# Substitutions in a nanobody against a bacterial coiled-coil protein

The target was a bacterial coiled coil domain-containing protein, possibly just one domain of it.

Target sequence: MLTKDEYVAQIKVQLDEWSKEIDKLQERGHEIKEDARVKYEEQLVALRAKREEGEKKLEEVQAAAENNWEQFKMESDRVWEAFKDSFDTFKSHFK

Starting nanobody: QLQLVESGGGLVQAGGSLRLSCTASGSTYTYGWFRQGPGKEREFVAVISRSTGNTYYVDSVKGRFTISRDNAKNTLYLQMNSLKSEDTAVYYCAAKDLLMSLGERYWGKGTRVTVSS

Backbone model:
Amino acid sequence: MLTKDEYVAQIKVQLDEWSKEIDKLQERGHEIKEDARVKYEEQLVALRAKREEGEKKLEEVQAAAENNWEQFKMESDRVWEAFKDSFDTFKSHFK
Amino acid sequence: QLQLVESGGGLVQAGGSLRLSCTASGSTYTYGWFRQGPGKEREFVAVISRSTGNTYYVDSVKGRFTISRDNAKNTLYLQMNSLKSEDTAVYYCAAKDLLMSLGERYWGKGTRVTVSS
């Protein structure tokens, strides 16, 4: 049922949402108490690195042949699930 | 609870236009349109980003269909122009709370669009 076009579109939409939230979190860095600011910034760098990893996996999905793309989708899903978990954890720590 | 109610379907001649609407309760979901033609699997049509308004379409409808959302009315639209017989389908409004295969996708009942030649 799920097509490659649909999968890529759904991830791009979610990336739009996450990117906007990450920008807001970056802007709030000055609100973080000084003793927590280094950890806050380190975790934002880590989130961006995970996003970059996901973007590379998405490129692999887009490049895959239609009859063989589902295994690349599985790898992409794992990376994006890990990103989501990290992102949600970050937000819970730095409300 | 999430409720999705589509409207606006009907019979239209090729070259004509229709506007579909979907009322949706919930601001945390990503919304889109899907369709299922006679004897075909359900296919993706369009999706709109909740926070940015960026839109993404299946190639076969680019330039002819426009997805939009009125956040104040919690209403999703699909403007369909230059309709072709191939666009004949039941159109579904859909919502998803998570990316990819992990999140549940919620469906409306569908609205029928028939494009006559």
């Amino acid at each position: 049922m799920l097509t490659k076009d649909e999968y890529v579109a759904q991830i791009k939409v979610q990336l739009d949402e996450w990117s906007k939230e990450i920008d807001k979190l970056q802007e709030r860095g000055h609100e973080i108490k000084e003793d927590a600011r280094v950890k806050y910034e380190e975790q934002l760098v880590a989130l961006r690195a995970k996003r970059e990893e996901g973007e590379k996996k998405l490129e692999e999905v887009q490049a895959a042949a239609e009859n063989n793309w589902e295994q690349f989708k599985m790898e992409s899903d794992r990376v994006w699930e890990a990103f989501k978990d990290s992102f949600d954890t970050f937000k819970s720590h730095f409300k | 609870q999430l409720q999705l109610v589509e409207s606006g379907g009907g019979l239209v001649q090729a070259g004509g236009s229709l506007r579909l609407s979907c009322t949706a309760s919930g601001s945390t979901y990503t919304y889109g349109w899907f369709r299922q033609g006679p004897g075909k699997e359900r296919e993706f049509v369009a999706v709109i980003s909740r926070s940015t308004g960026n839109t993404y379409y299946v190639d076969s409808v680019k330039g002819r269909f426009t997805i939009s959302r009125d956040n104040a009315k919690n209403t999703l639209y699909l403007q369909m122009n230059s309709l072709k017989s191939e666009d004949t389908a039941v159109y579904y409004c859909a919502a998803k709370d998570l990316l990819m295969s992990l999140g549940e996708r919620y469906w409306g009942k569908g609205t029928r669009v028939t494009v006559s030649s």

The site lay mainly along a helical stretch of the target, where nonpolar Ala9 and Val13 sat among polar Gln10 and Gln14 and acidic Glu6, Asp16 and Glu17. All structures and outcomes here were computed predictions, not laboratory measurements.

Numbering runs sequentially along each chain, without an antibody scheme, and residues belong to the nanobody unless assigned to the target. Its three binding loops are called CDR1, CDR2 and CDR3. Each mutant was compared with the parent, the best design so far, and replaced it only by ranking better.

## 1. Thr52Lys/Leu102Tyr

This mutant ranked worse than the starting design. Thr52 in CDR2 had rested against target Asp16, while Leu102 in CDR3 had no steady partner. The mutant could not be placed reliably on the target, leaving the cause unclear.

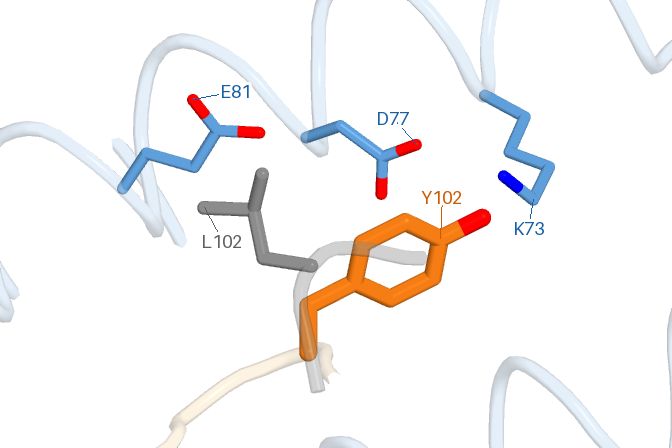
Leu102Tyr is shown with the old side chain in gray, the new in orange, and target Lys73, Asp77 and Glu81 in blue. Each close-up shows one of several predicted models, with close polar atoms joined by dashes; the text goes by what most predictions agree on, which may be fewer bonds.

## 2. Asn54Asp/Leu98Tyr/Leu99Asp

These substitutions also ranked worse. Asn54 had hydrogen-bonded to target Asp16, whereas the two CDR3 leucines made little or no contact. An aspartate at 54 may have repelled that acid, but no dependable complex emerged to check this.

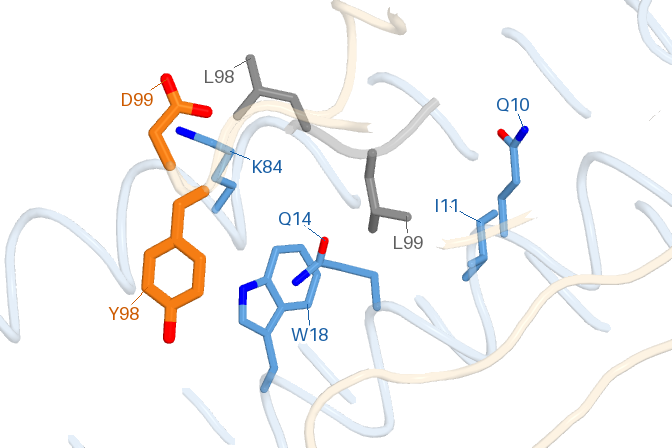
Leu98Tyr and Leu99Asp are shown with target Gln14, Trp18 and Lys84.

## 3. Tyr29Gly/Ser101Gly

The pair ranked better and became the parent. Ser101 had only grazed target Lys73, but Gly101 made a backbone hydrogen bond to target Gln14. Leu98 and Leu99 reached target Val13 and Glu17, respectively, although Arg50 lost its salt bridge to that glutamate. Glycine's flexibility may have let CDR3 settle against the helix. Position 29 had no steady contact before or after, though an indirect contribution remained possible.

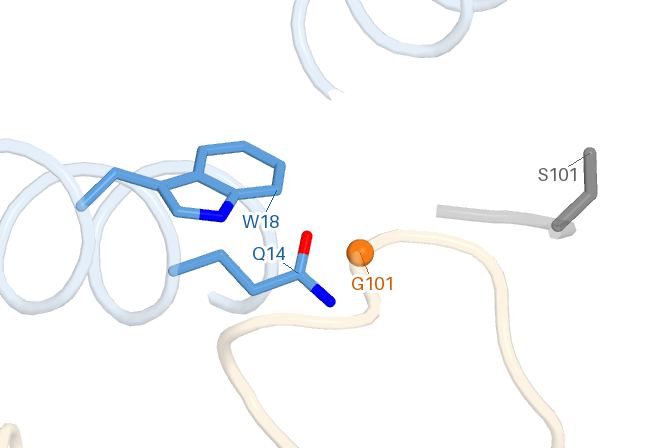
Ser101Gly is shown with target Gln14 and Trp18.

## 4. Thr28Ala/Gly101Pro

The result was a worse ranking, with no reliable placement. Thr28 had lacked a steady partner, but the Gly101 backbone had bonded to target Gln14. Proline restricts the backbone and has no amide hydrogen, so it may have disrupted that arrangement.

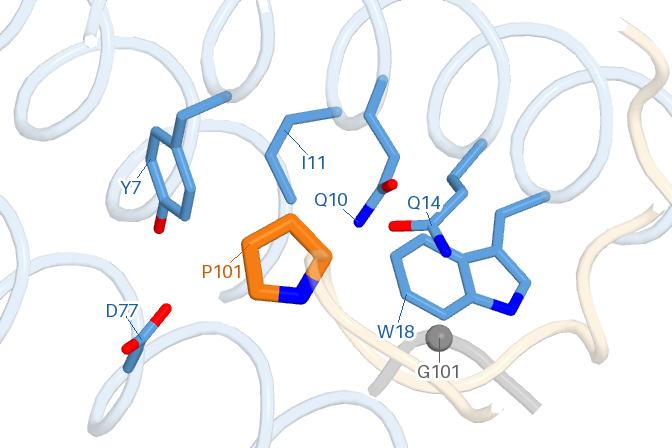
Gly101Pro is shown with target Gln10, Gln14 and Trp18.

## 5. Thr30Pro/Leu102Pro

Together, the prolines ranked worse. Thr30 had no steady contact in the parent, and Leu102 lay against target Glu81. Without a trustworthy model of the mutant complex, the contacts offered no explanation.

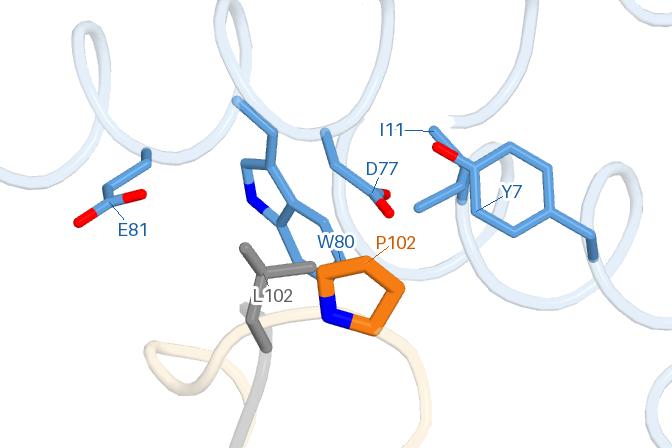
Leu102Pro is shown with target Tyr7, Ile11 and Glu81.

## 6. Leu102Pro/Arg105Asn

This mutant ranked better, and both substitutions were kept. Position 102 left target Glu81 for target Tyr7 and Ile11, more natural partners for a nonpolar ring. Arg105 had formed a salt bridge with target Glu6, whereas Asn105 only brushed target Gln10, to which Lys96 gained a hydrogen bond. Since Leu102Pro also appeared in mutant 5, the accompanying substitution evidently mattered.

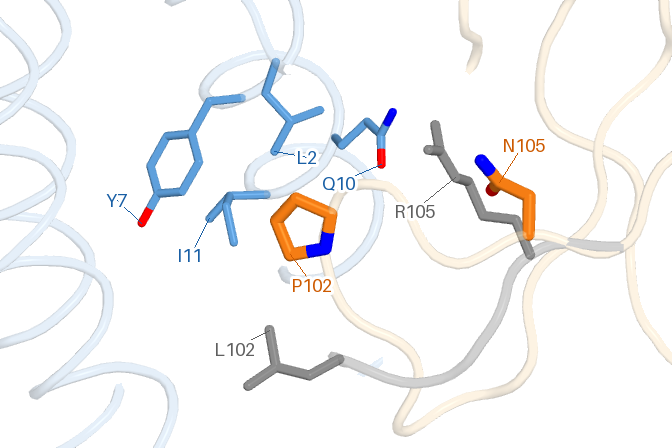
Leu102Pro/Arg105Asn is shown with target Tyr7, Gln10 and Ile11.

## 7. Leu98Arg/Met100Tyr/Pro102Ile

These CDR3 substitutions ranked far worse. Leu98 had nestled against target Trp18 and Phe87, the Met100 backbone had bonded to target Gln14, and Pro102 had met target Tyr7 and Ile11. Disturbing this largely nonpolar fit was a plausible cause, although the new contacts could not be established.

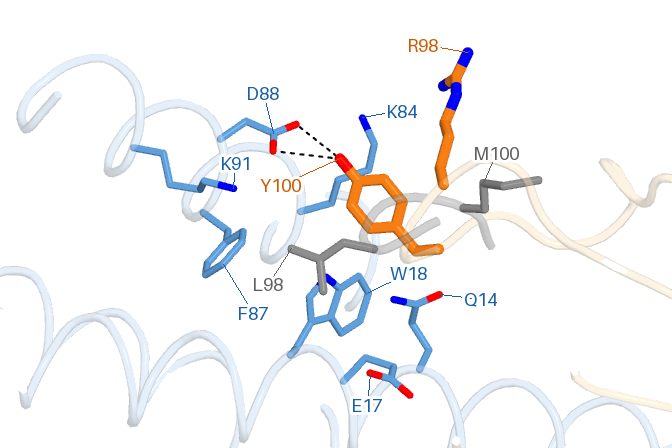
Leu98Arg and Met100Tyr are shown with target Gln14, Trp18 and Phe87.

## 8. Thr30Pro/Tyr31Met

This CDR1 pair ranked better and was carried forward. Unlike Thr30, Pro30 packed against target Val13, Gln14 and Glu17, while Met31 gave up the tyrosine's contact with that valine. Ser49 and Asn54 gained hydrogen bonds to target Glu17 and Asp16, respectively. The proline ring probably suited the helix surface here, although mutant 5 showed that it was no guarantee of improvement.

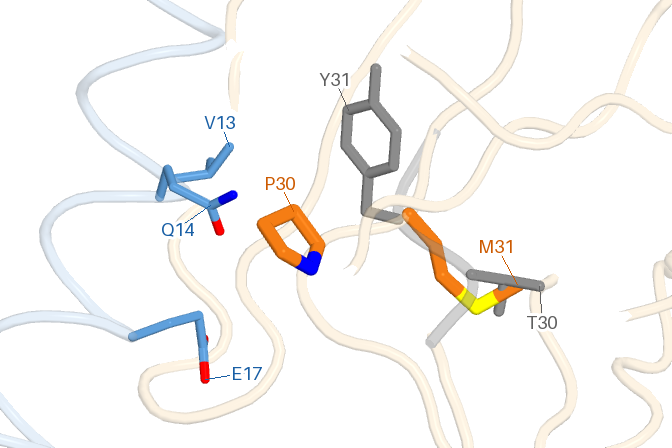
Thr30Pro/Tyr31Met is shown with target Val13, Gln14 and Glu17.

## 9. Ser51Thr/Leu98Asp/Gly103Val

The mutant ranked far worse. Thr51 preserved the serine's hydrogen bonds to target Glu17. However, Asp98 lost the leucine's packing against target Glu17, Trp18 and Phe87, and Val103 lost the glycine's backbone bond to target Gln10. The CDR3 changes seemed the likelier cause, since a carboxylate poorly matches an aromatic and acidic surface.

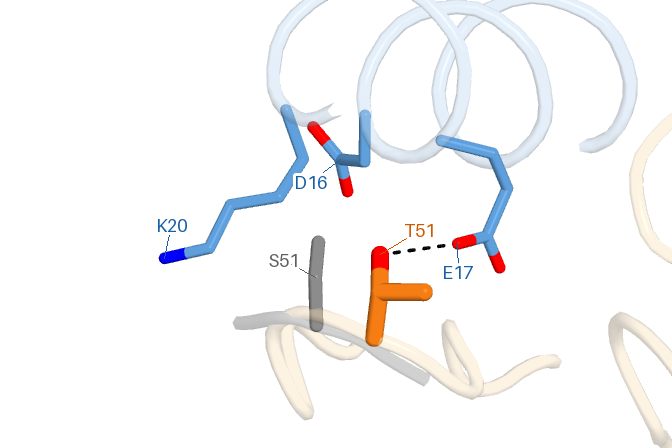
Ser51Thr is shown with target Asp16, Glu17 and Lys20.

## 10. Asp97Gly/Glu104Phe

This combination ranked worse. Glu104 had scarcely reached target Lys84, and Phe104 now leaned on target Gln10, but position 97 lost its backbone hydrogen bond to target Gln14. Glycine there may have loosened the loop.

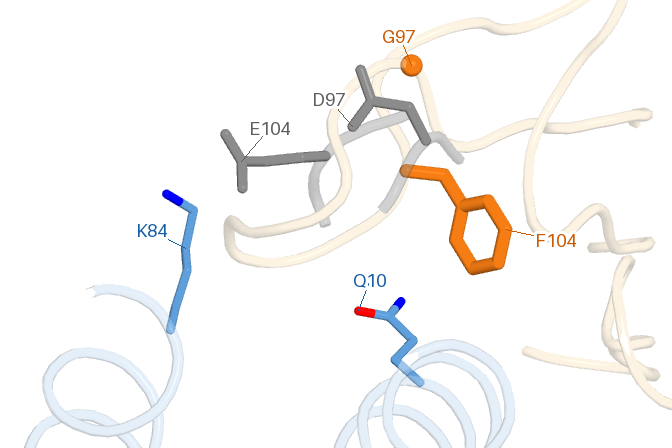
Asp97Gly/Glu104Phe is shown with target Gln10 and Lys84.

## 11. Thr52Ser/Tyr56Asn

With these two smaller side chains, the design ranked far worse. Ser52 lost the threonine's hydrogen bond and packing with target Asp16. Tyr56 had covered target Ala9, Lys12 and Val13, but Asn56 reached only the alanine. Both positions may have needed more bulk to meet the helix.

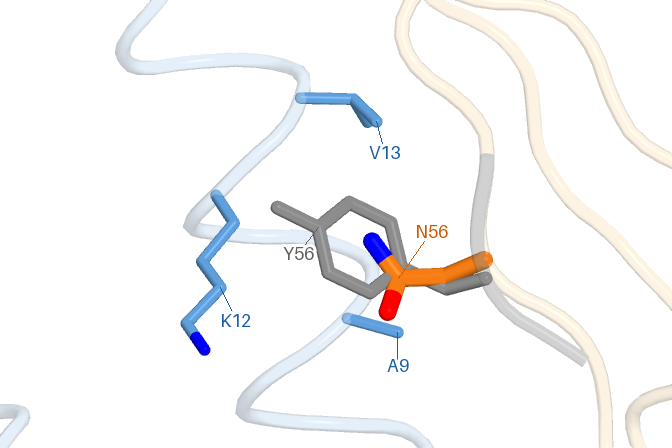
Tyr56Asn is shown with target Ala9, Lys12 and Val13.

## 12. Pro30Gly/Lys96Arg/Glu104Phe

This mutant also ranked far worse, and its position on the target was uncertain. Pro30 had touched target Val13, Gln14 and Glu17, Lys96 had bonded to target Gln10, and Glu104 had made little contact. Removing the proline ring may have hurt, but its effect was not isolated.

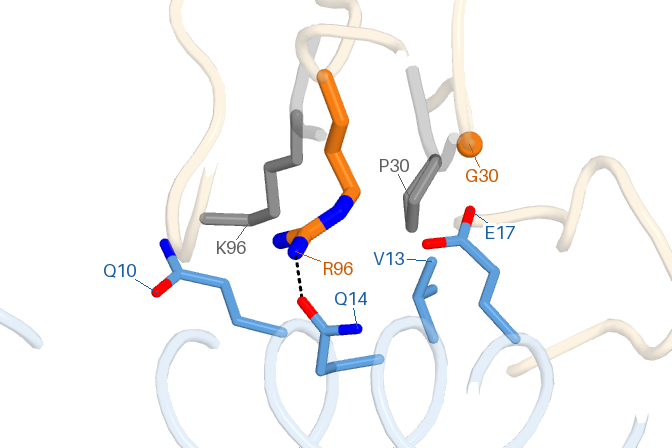
Pro30Gly and Lys96Arg are shown with target Gln10, Val13, Gln14 and Glu17.

## 13. Ser51Tyr/Lys96His/Pro102Tyr

The three aromatic replacements ranked far worse and gave no reliable complex. Ser51 had hydrogen-bonded to target Asp16 and Glu17, and Lys96 to target Gln10, while Pro102 had fitted against target Tyr7, Gln10 and Ile11. Tyrosine may have been too large for either 51 or 102.

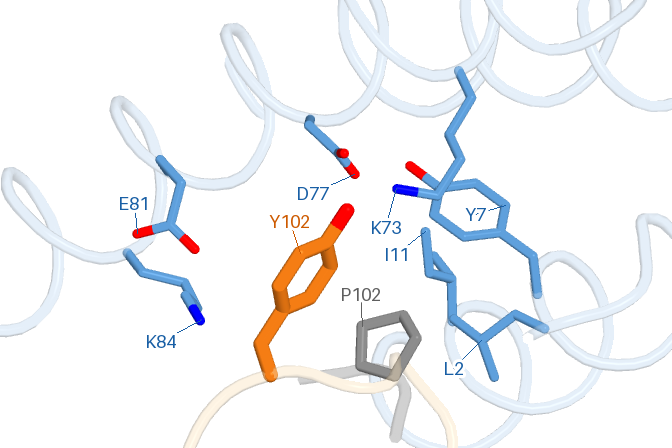
Pro102Tyr is shown with target Tyr7, Ile11 and Glu81.

## 14. Ile48Thr/Ser51Gly

The ranking was again far worse. Position 48 only skimmed target Val13 in either form. Gly51 traded the serine's bonds to target Asp16 and Glu17 for a backbone bond to target Lys20, and Ser49 also lost its bonds to both acids. This suggested that the Ser51 hydroxyl supported a wider polar network.

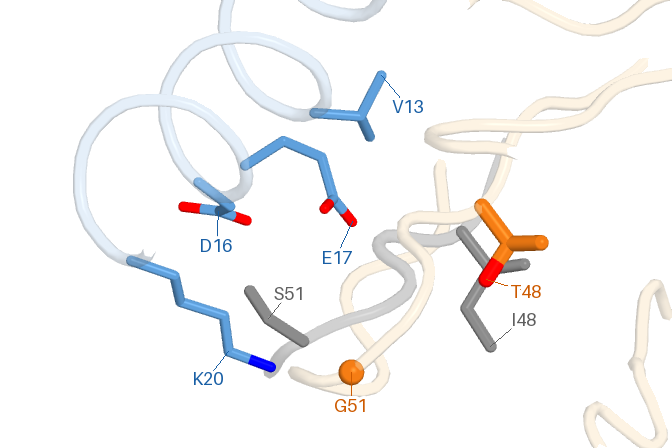
Ile48Thr/Ser51Gly is shown with target Val13, Asp16, Glu17 and Lys20.

## 15. Val47Leu/Thr52Lys/Pro102Val

This set ranked far worse than the parent. Position 47 kept target Ala9 but exchanged target Val13 for Gln10. Lys52 touched target Asp16 without the threonine's hydrogen bond or a salt bridge, and Val102 lost the proline's packing altogether. An opposite charge beside the acid apparently could not offset these losses.

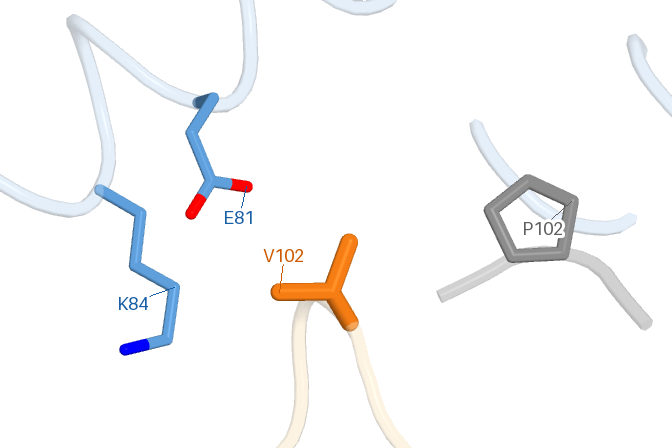
Pro102Val is shown with target Glu81 and Lys84.

## 16. Leu98Phe/Pro102Leu

Although both positions stayed nonpolar, the mutant ranked far worse. Phe98 lost the leucine's contacts with target Glu17, Trp18 and Phe87, and Leu102 made only glancing contacts where proline had packed. Shape therefore seemed to matter as well as hydrophobicity.

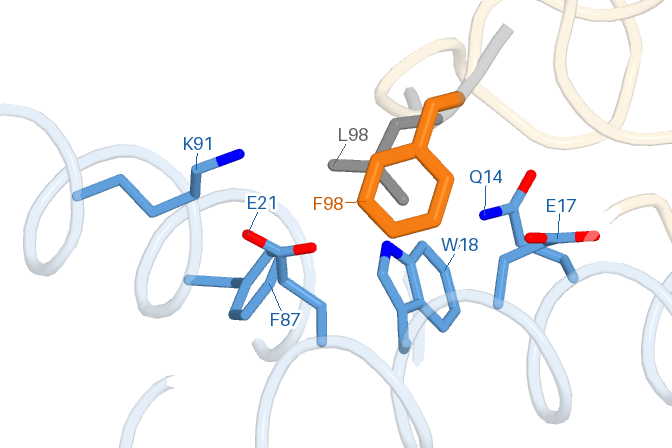
Leu98Phe is shown with target Glu17, Trp18 and Phe87.

## 17. Thr55Ala/Lys96Asn/Glu104Phe

This mutant ranked better and replaced mutant 8 as the parent. Position 55 had no steady contact in either form. Asn96 gave up the lysine's hydrogen bond and packing with target Gln10, and Phe104, unlike the glutamate, packed there. The ring may have taken over the lysine's role. Yet mutant 10 had gained the same contact and ranked worse, so it did not explain the improvement alone.

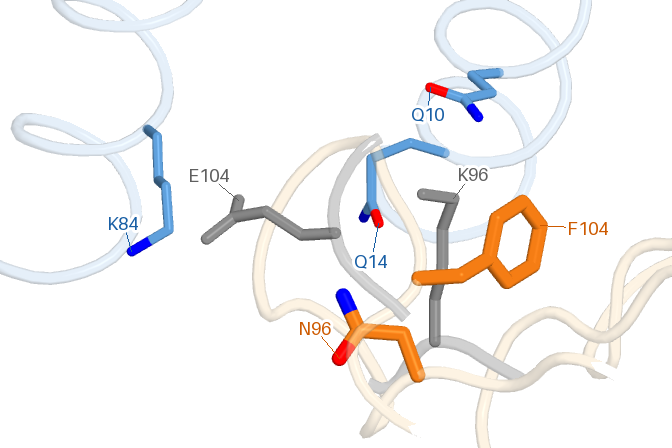
Lys96Asn and Glu104Phe are shown with target Gln10, Gln14 and Lys84.

## 18. Pro102Ile/Phe104Ile

The isoleucines ranked far worse. Position 102 shifted from target Ile11 and Gln14 to Trp18, and position 104 lost target Gln10. Leu99 also came away from target Trp18, Glu21 and Phe87, suggesting that the disturbance spread through CDR3.

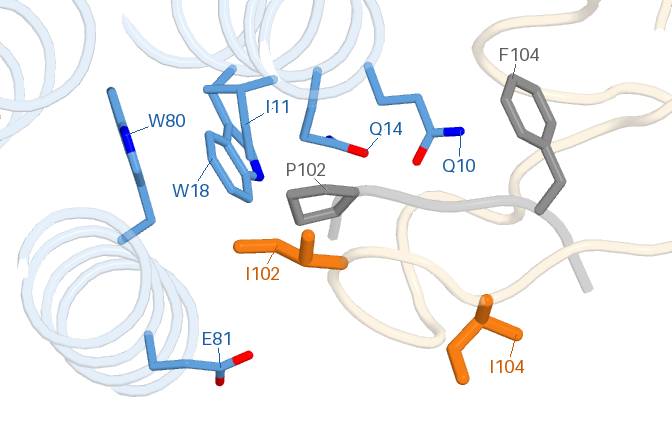
Pro102Ile/Phe104Ile is shown with target Gln10, Ile11, Gln14 and Trp18.

## 19. Arg50His/Thr52Tyr

This CDR2 pair ranked better and was retained. His50 kept the arginine's backbone bond to target Glu17. Tyr52 lost the threonine's hydrogen bond to target Asp16 but packed against both that residue and target Lys20. Ser49 switched its hydrogen bond from target Glu17 to Asp16, while Tyr56 lost its own to that aspartate. The ring's broader coverage may have outweighed the lost bonds, although His50 could also have contributed.

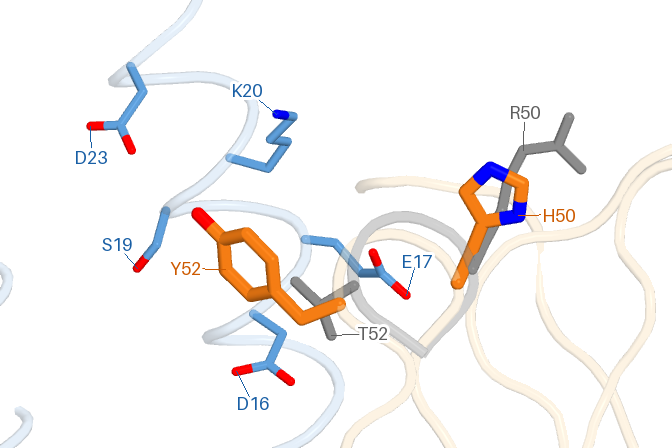
Arg50His/Thr52Tyr is shown with target Asp16, Glu17 and Lys20.

## The resulting design and the target's preferences

Mutant 19 was the best overall. It accumulated the substitutions of mutants 3, 6, 8, 17 and 19, ranked far better than the start, and had a confidently predicted interface.

Final nanobody: QLQLVESGGGLVQAGGSLRLSCTASGSTGPMGWFRQGPGKEREFVAVISHSYGNAYYVDSVKGRFTISRDNAKNTLYLQMNSLKSEDTAVYYCAANDLLMGPGFNYWGKGTRVTVSS

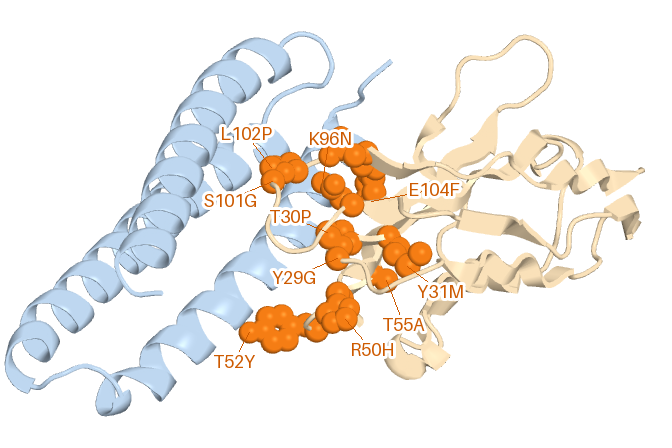
The final complex is shown with the target in pale blue, the nanobody in pale orange, and side chains differing from the start as orange spheres.

Around target Asp16 and Glu17, the predictions favored small, neutral hydrogen-bonding side chains at Ser49, Ser51 and Asn54, with aromatic Tyr52 extending to target Lys20. They favored nonpolar or aromatic cover over the target's Ala9 and Val13 patch, supplied by Pro30, Phe44, Val47 and Tyr56. In CDR3, they favored leucines at 98 and 99 around target Glu17, Trp18 and Phe87, Gly101 for a backbone bond to target Gln14, compact Pro102 against target Ile11, and Phe104 against target Gln10.

The changes to avoid, judging by the predictions, were charged or aromatic residues at 98, shrinking Tyr56, and replacing Ser51 or Pro102. Because every mutant combined substitutions, these preferences remained inferences about residues in context.